How can a small helical protein grip a surface that mixes oily and charged side chains? The target, a DUF1934 domain-containing protein from Paenibacillus, offers strands and loops where leucines and aromatic rings lie beside acidic residues. A binder has to cover the former while leaving the latter with water or polar partners.

Target sequence: MEFEHMPHNAKVQIRLHSHHDGEDVVQELPGEAIMRGKHLYIRYDEPQEGPEGGTTRNTVKIGPDELKLIRHGEVQSEQSFALGRRLPGFYRSPYLSLNMSAHTQKLDIRMDGFTGHVSWTYDLYVFEDFSGHFAISLHIQEEQQS

Starting binder, of 83 residues: GREVVDVLERIVEALFEYLLPNAPDASERAMIFEKRLLVKALARRIRKKERSGDDEAEIEELYEEIFETLMEVLRQYYNQRRQ

Structure prediction before any mutation:
Amino acid sequence: MEFEHMPHNAKVQIRLHSHHDGEDVVQELPGEAIMRGKHLYIRYDEPQEGPEGGTTRNTVKIGPDELKLIRHGEVQSEQSFALGRRLPGFYRSPYLSLNMSAHTQKLDIRMDGFTGHVSWTYDLYVFEDFSGHFAISLHIQEEQQS
Amino acid sequence: GREVVDVLERIVEALFEYLLPNAPDASERAMIFEKRLLVKALARRIRKKERSGDDEAEIEELYEEIFETLMEVLRQYYNQRRQ
């Protein structure tokens, strides 16, 4: 009898800490984690509804030395981060469309399976103008499945 | 003109100073911070375009985008409290 390998996934608890402009926002969110190749994908829904009452799903794509934030739904956004590089991104909603880029200054990825910690800092540019400095940390804890 | 974007930014700053301490949870604070960032970036672009004398149509579009962003924030604030 042969065996099929099931896609590996897990439920996770996410703690997302954002620091910008002297302010801290900490969100604790349920999510899912999927391993595919050398990339770990963390997915969660934004708690706030979008402009027209719909939802937006976030995907954090974590590679060995880079990551990408993806938002799909009423808000569509993509922004890549890699140490020492300024990479393009965008933000779109029903009411506006912005070109962005992020210059990543620190990136630390420490994952053991679906549990770990990812942190990075970057300068954000919107329409080529500096718009802020951000420090993000993402703690991911695999939920125990009995 | 420039006087308009200056007045608008003062009104926007006052609005966000009111909204942030009244946000009920971290999710609403995150949304408000995001919208503040967007409005500030749009206003900065308006100032830049006005200084160079460029593209009146783009300037008008940028004002409309600020207005729509503020209306979105106010709608969400109002809807959260109607329950």
């Amino acid at each position: 009898m042969e065996f099929e390998h099931m896609p590996h996934n897990a439920k996770v608890q996410i703690r997302l800490h954002s620091h910008h402009d002297g302010e801290d926002v900490v969100q604790e969110l349920p999510g899912e984690a999927i391993m595919r190749g050398k990339h770990l994908y963390i997915r969660y829904d934004e708690p706030q509804e979008g402009p027209e009452g719909g939802t937006t799903r976030n995907t954090v794509k974590i590679g060995p030395d880079e990551l990408k934030l993806i938002r799909h739904g009423e808000v569509q956004s993509e922004q890549s981060f890699a140490l020492g590089r300024r990479l393009p991104g965008f933000y779109r909603s029903p009411y506006l469309s912005l070109n962005m880029s992020a210059h990543t200054q620190k990136l630390d990825i420490r994952m053991d399976g679906f549990t770990g910690h990812v942190s990075w800092t970057y300068d954000l540019y919107v329409f080529e103008d500096f718009s802020g400095h951000f420090a993000i940390s993402l703690h991911i804890q695999e939920e125990q499945q009995s | 003109g420039r006087e308009v974007v200056d007045v608008l930014e003062r009104i926007v700053e006052a609005l966000f100073e009111y909204l942030l301490p009244n946000a009920p949870d971290a999710s609403e604070r995150a949304m408000i911070f995001e919208k503040r960032l967007l409005v500030k970036a749009l206003a900065r672009r308006i100032r830049k375009k006005e200084r160079s004398g460029d593209d009146e149509a783009e300037i008008e579009e940028l004002y409309e985008e600020i207005f729509e962003t503020l209306m979105e924030v106010l709608r969400q604030y109002y809807n959260q409290r109607r329950q």

All structures and binding effects here are computed predictions and may be mistaken. Each mutant is made from, and compared with, the best design so far, called the template. Helix 2 and helix 3 are the binder's, as are all residues not marked as the target's.

## Mutant 1

What do E28G, R36I and L37N do to helix 2? Predicted affinity is far lower, and no reliable pose emerges. In the template, R36 forms a salt bridge with target D21, and L37 lies against target S131 and F134. Isoleucine cannot pair charges, asparagine is polar and glycine destabilizes helices, so any of them could be responsible.

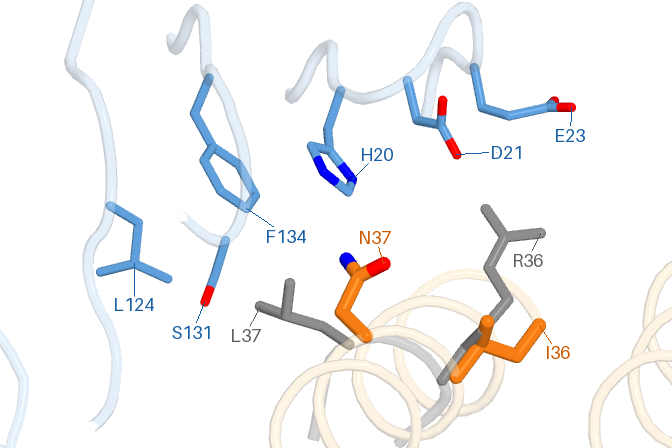
L37N and R36I, overlaid on the template pose near target D21, S131 and F134, with old side chains gray, new ones orange and target residues blue. Each close-up shows one of several predicted models, with close polar atoms joined by dashes; a bond that most other predictions lack is treated as absent in the text.

## Mutant 2

How do L37F, L38K and K48V fare? They are expected to reduce affinity sharply, leaving the pose uncertain. Lysine puts a charge where L38 meets the ring of target Y91, valine cannot keep K48's salt bridge to target D129, and phenylalanine needs more room than L37.

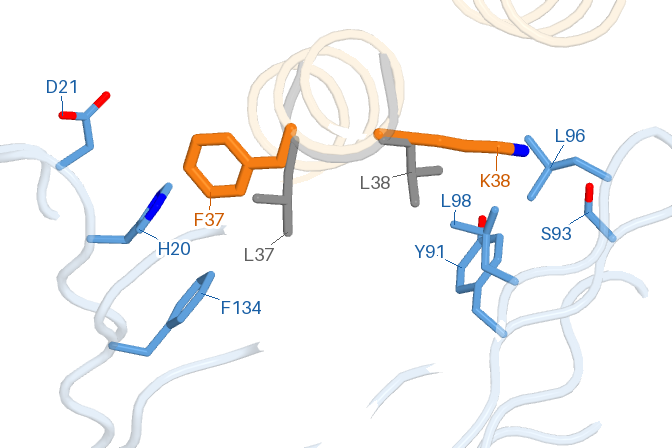
L37F and L38K, overlaid on the template pose near target Y91 and F134.

## Mutant 3

What follows from E34R, R45W and R75M? This is a much poorer predicted binder, with no dependable pose. E34 normally pairs with target R71 and hydrogen-bonds to target Y91, so arginine there probably brings like charges together. Tryptophan also adds bulk where R45 rests on target F127.

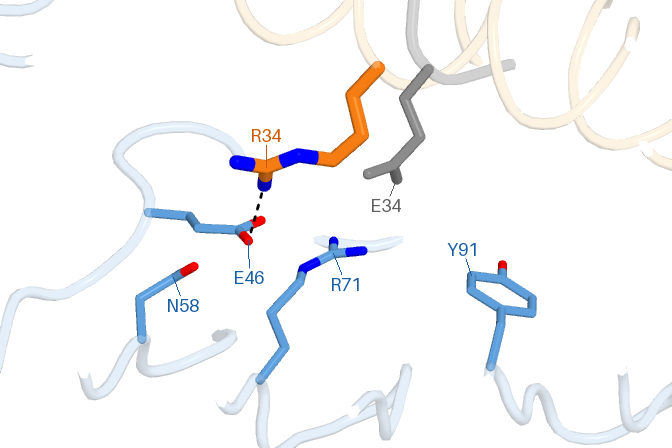
E34R near target R71 and Y91.

## Mutant 4

What is the effect of A26P, L37K and E72Y? The mutant ranks far lower and cannot be placed with confidence. Proline may distort helix 2 where A26 grazes target V25 through Q27. Lysine brings charge to L37's spot by target F134, while tyrosine enlarges the helix 3 side chain facing target P51.

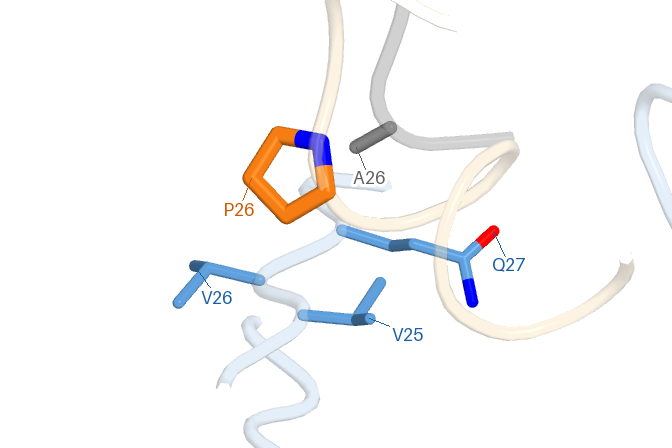
A26P, overlaid on the template pose beside target V25, V26 and Q27.

## Mutant 5

What happens with the larger side chains of L38Y, A41Q and T69Y? They are predicted to impair binding severely, and no clear pose results. The template sets L38 against target Y91, A41 against target V126 and T69 just beside target L96. Crowding is plausible, especially where only a methyl group sat.

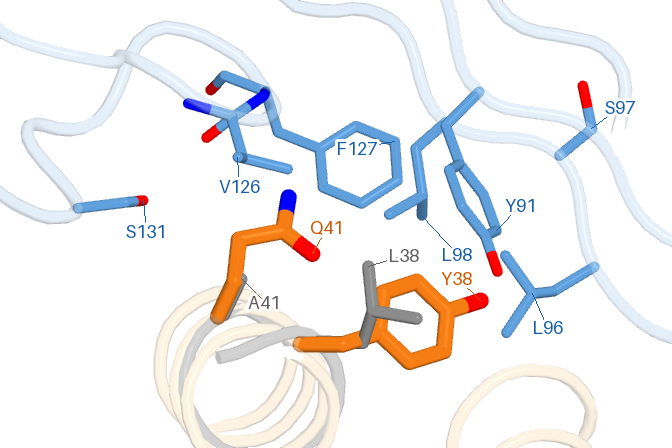
A41Q and L38Y, overlaid on the template pose near target Y91 and V126.

## Mutant 6

What do K40R, L42F and E50L bring to helix 2? They are expected to enhance affinity, and this mutant becomes the template. L42 reached only target F127, whereas F42 also covers target L96 and L98, probably burying more oily surface. R40 makes a salt bridge with target D21, which lysine hardly reached. Position 50 has no lasting contact either way, and no substitution's share is isolated.

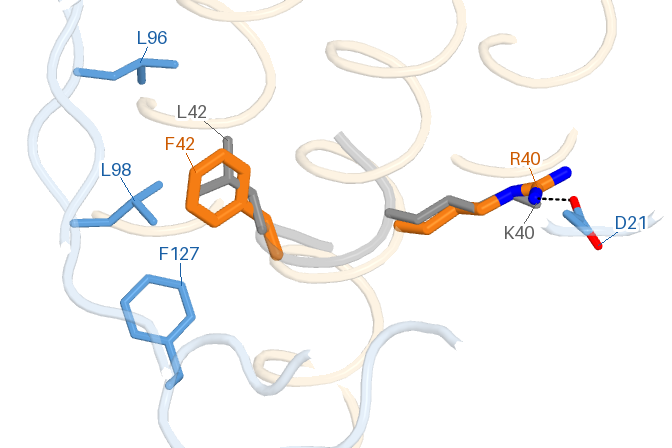
L42F and K40R with target D21, L96, L98 and F127.

## Mutant 7

How does the new template respond to A26G, L38F and Q76V? Predicted affinity is about the same, so the template stays. F38 keeps target Y91 and adds target L98. On helix 3, V76 leans on target Q48, G50 and P51 but lacks glutamine's hydrogen bond to the backbone of target E49. Gains and losses may cancel.

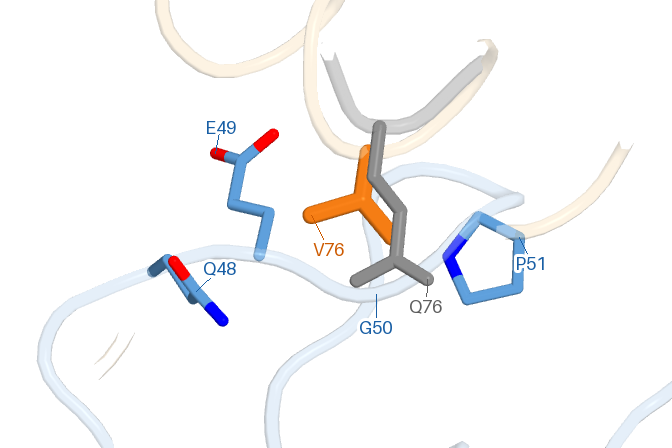
Q76V beside the target loop from Q48 to P51.

## Mutant 8

Where do S27F, E65V and Q80T rank? Far lower than the template. F27 spreads from target P47 onto target Q27, E46 and Q48, and V65 still meets target L96. Elsewhere, R44 and E72 lose hydrogen bonds to the target backbone. The ring may shift the binder, though these contacts hardly explain so large a drop.

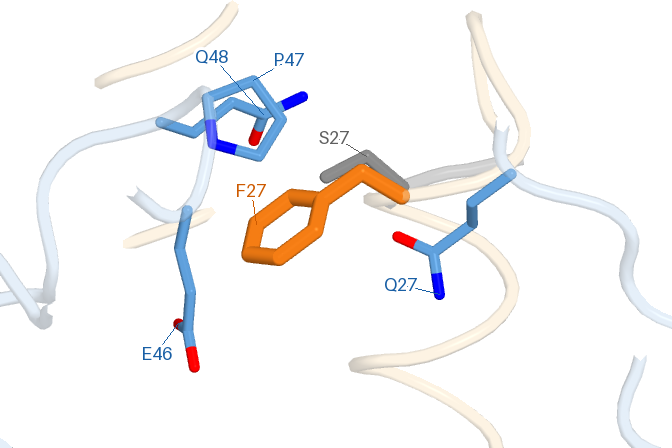
S27F with target Q27, E46, P47 and Q48.

## Mutant 9

What comes of S27N, L37H and F42Y? Binding is predicted to be much weaker. Each new side chain gains a hydrogen bond: N27 to target Q27, H37 to target S131 and Y42 to the backbone of target S97. However, E34 loses contact with target Y91, and the new bonds may not repay the cost of stripping water from polar groups in oily surroundings.

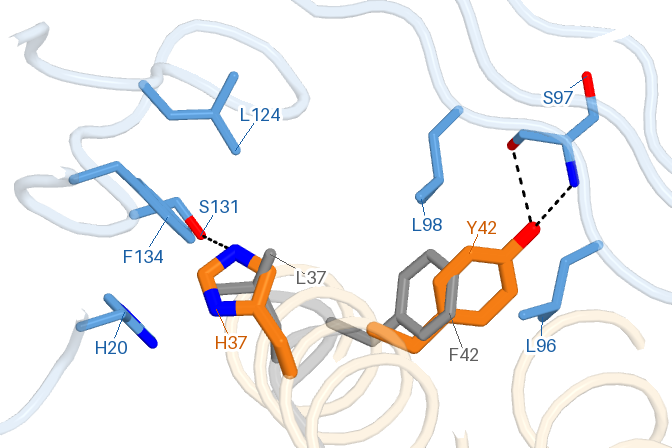
L37H and F42Y with target L96, S97, L98, S131 and F134.

## Mutant 10

How does L37F fare alongside A30K and Q76R? Predicted affinity falls steeply. F37 adds target V126 to leucine's contacts, K30 hydrogen-bonds to target Q27, and R76 to target Q48. Meanwhile R44 loses its bond to the backbone of target F130, and E72 its bond to target S93. The extra bulk may disturb the fit of both helices.

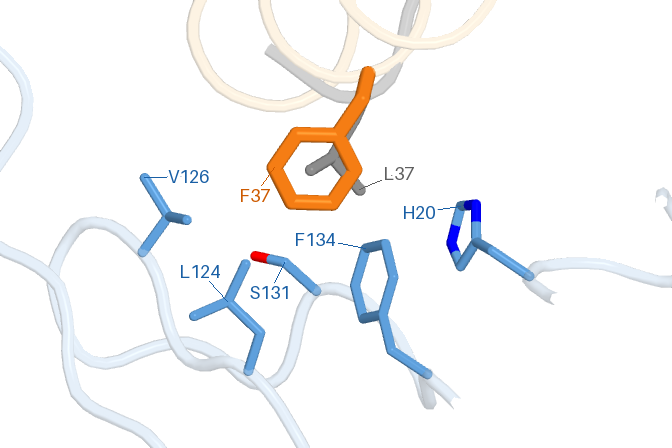
L37F among target L124, V126, S131 and F134.

## Mutant 11

What changes with R29I, F33H and R75I? The mutant ranks about level with the template, which is kept. I29 loses arginine's hydrogen bond to the backbone of target D24, and H33 keeps target E23 but not target V25. I75 trades a salt bridge with target E52 for contact with target P51. The original contacts appear replaceable.

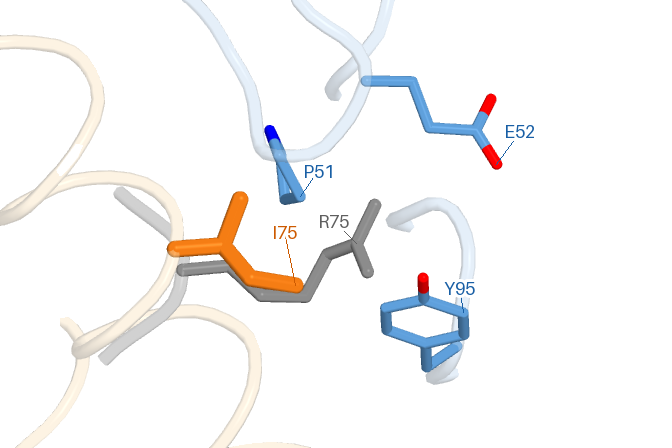
R75I near target P51, E52 and Y95.

## Mutant 12

What do S27N, L38A and E72D do? They make a far poorer predicted binder, whose pose is unresolved. Alanine removes most of the side chain that met target Y91. Aspartate keeps E72's charge but is a carbon shorter, perhaps too short to hydrogen-bond with target S93 and the backbone of target Y95.

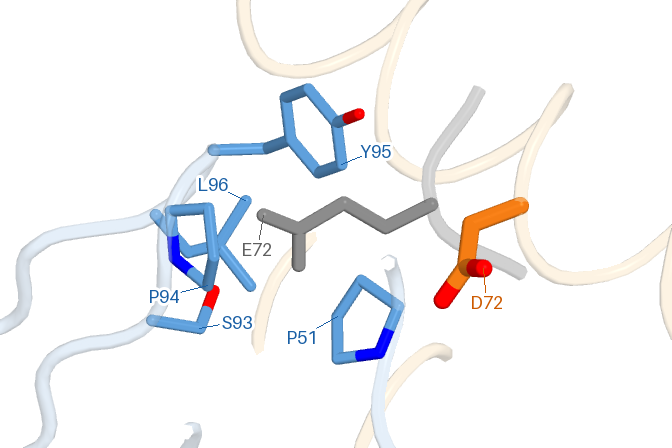
E72D near target P51, S93 and Y95.

## Mutant 13

What is the result of F33L, R44K and E65M? They are predicted to improve binding, and the mutant takes over as template. E65 touched only target L96, while flexible, uncharged M65 also reaches target L98 and F127, the patch F42 covers. That is a plausible source of the gain, though it is not tested alone. L33 gives up target V25, and K44 keeps the bond to the backbone of target F130 but not to target S131.

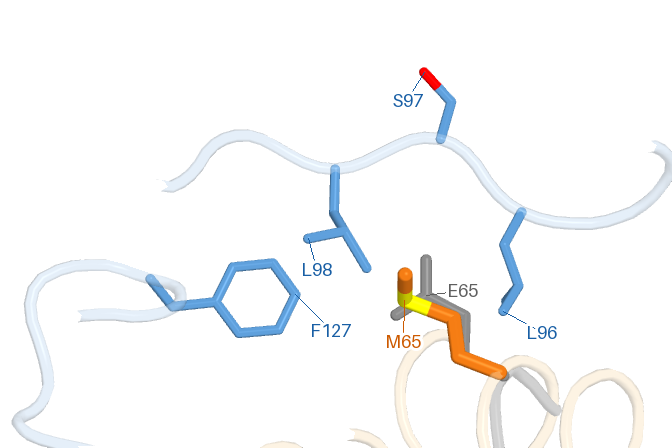
E65M against target L96, L98 and F127.

## Mutant 14

How do R45F, M65Y and E72I compare with this template? Their predicted affinity is much lower. F45 stays on target F127 but forfeits arginine's salt bridge with target D129. Y65 meets target Y95 and L96, missing target L98 and F127. I72 retains target P51 but cannot make glutamate's hydrogen bonds. Both polar anchoring and oily packing seem to suffer.

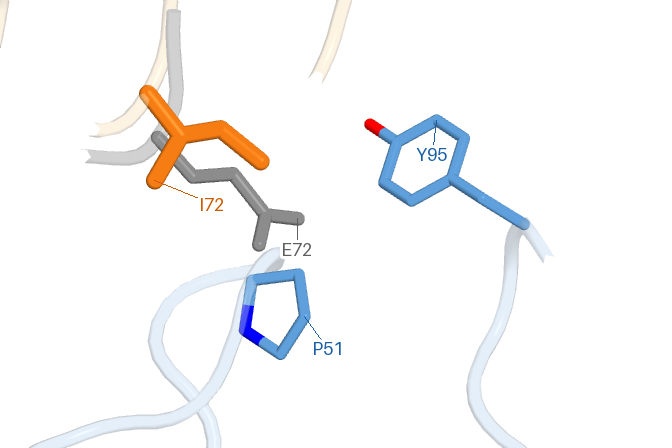
E72I near target P51 and Y95, with the template overlaid on the new pose.

## Mutant 15

What effect do E28Q, E34D and A41M have? They are expected to reduce affinity greatly. The shorter D34 bonds to target H20 instead of pairing with target R71. M41 extends beyond target V126 to target D129 and S131, while L38 loses target Y91, suggesting that methionine may prop helix 2 away. Position 28 still only grazes target Q48.

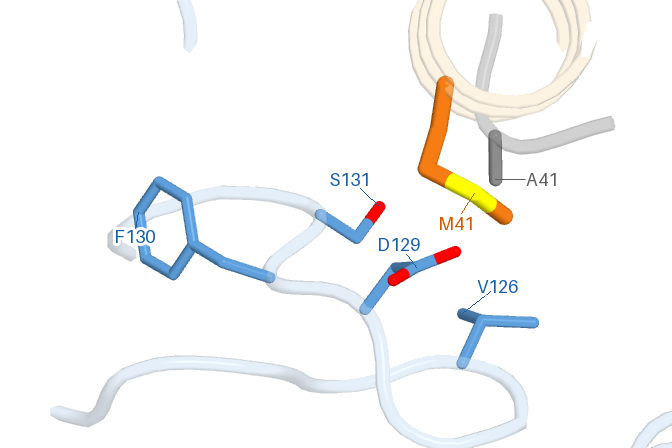
A41M with target V126, D129, F130 and S131.

## Mutant 16

What about A26M, L38Q and A41G? This mutant ranks far lower, with no trustworthy pose. Glutamine puts a polar amide where L38 meets target Y91 and L98. Glycine removes the methyl group facing target V126 and may loosen the helix. A26 had little contact, so methionine's part is unclear.

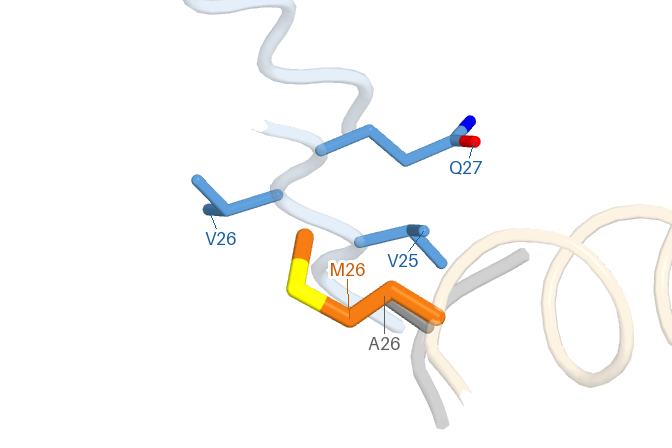
A26M, overlaid on the template pose beside target V25, V26 and Q27.

## Mutant 17

How do E34V, M65A and Q80E turn out? The mutant is a poorer predicted binder, so the template stands. V34 loses the salt bridge with target R71, and A65 only brushes target L96, leaving the patch methionine covered. E80 gains a hydrogen bond to target Q48, which apparently does not compensate.

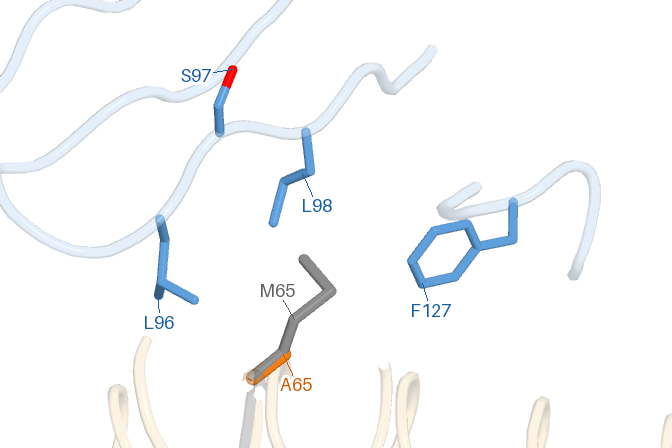
M65A near target L96, L98 and F127.

## What this target wants

The best design is mutant 13, carrying F33L, K40R, L42F, R44K, E50L and E65M. It ranks above the starting binder, and its predicted interface is confident.

Final sequence: GREVVDVLERIVEALFEYLLPNAPDASERAMILEKRLLVRAFAKRIRKKLRSGDDEAEIEELYEMIFETLMEVLRQYYNQRRQ

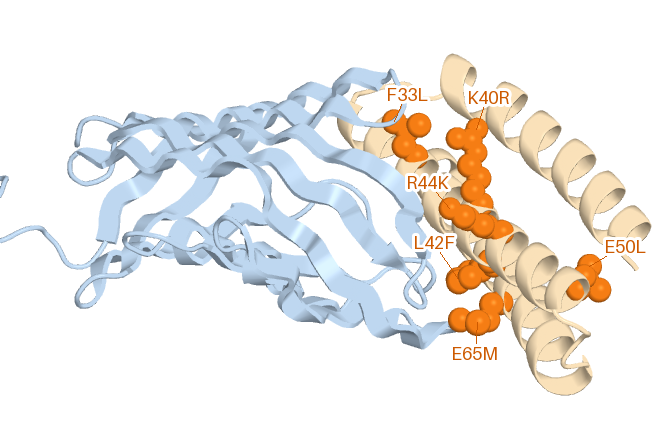
The final complex, with the target pale blue, the binder pale orange and side chains that differ from the start as orange spheres.

Substitutions always came together, so preferences at single positions are inferences. The predictions favor a closely fitted hydrophobic center: F42 and M65 over target L96, L98 and F127, leucine at 37 by target F134, leucine or phenylalanine at 38 by target Y91, and alanine at 41 against target V126.

Around it, they favor polar side chains with suitable charge and reach. E34 pairs with target R71, R36 and R40 with target D21, and R45 and K48 with target D129. E72 hydrogen-bonds to target S93 and the backbone of target Y95. Positions 29, 33, 75 and 76 appear more forgiving.

The predictions argue against putting polar groups at 37, 38 or 42, resizing A41, enlarging S27 or L37, and shortening or replacing E34 or E72. On this surface, added contacts often come with lost ones elsewhere, so the fit of the whole interface seems to matter most.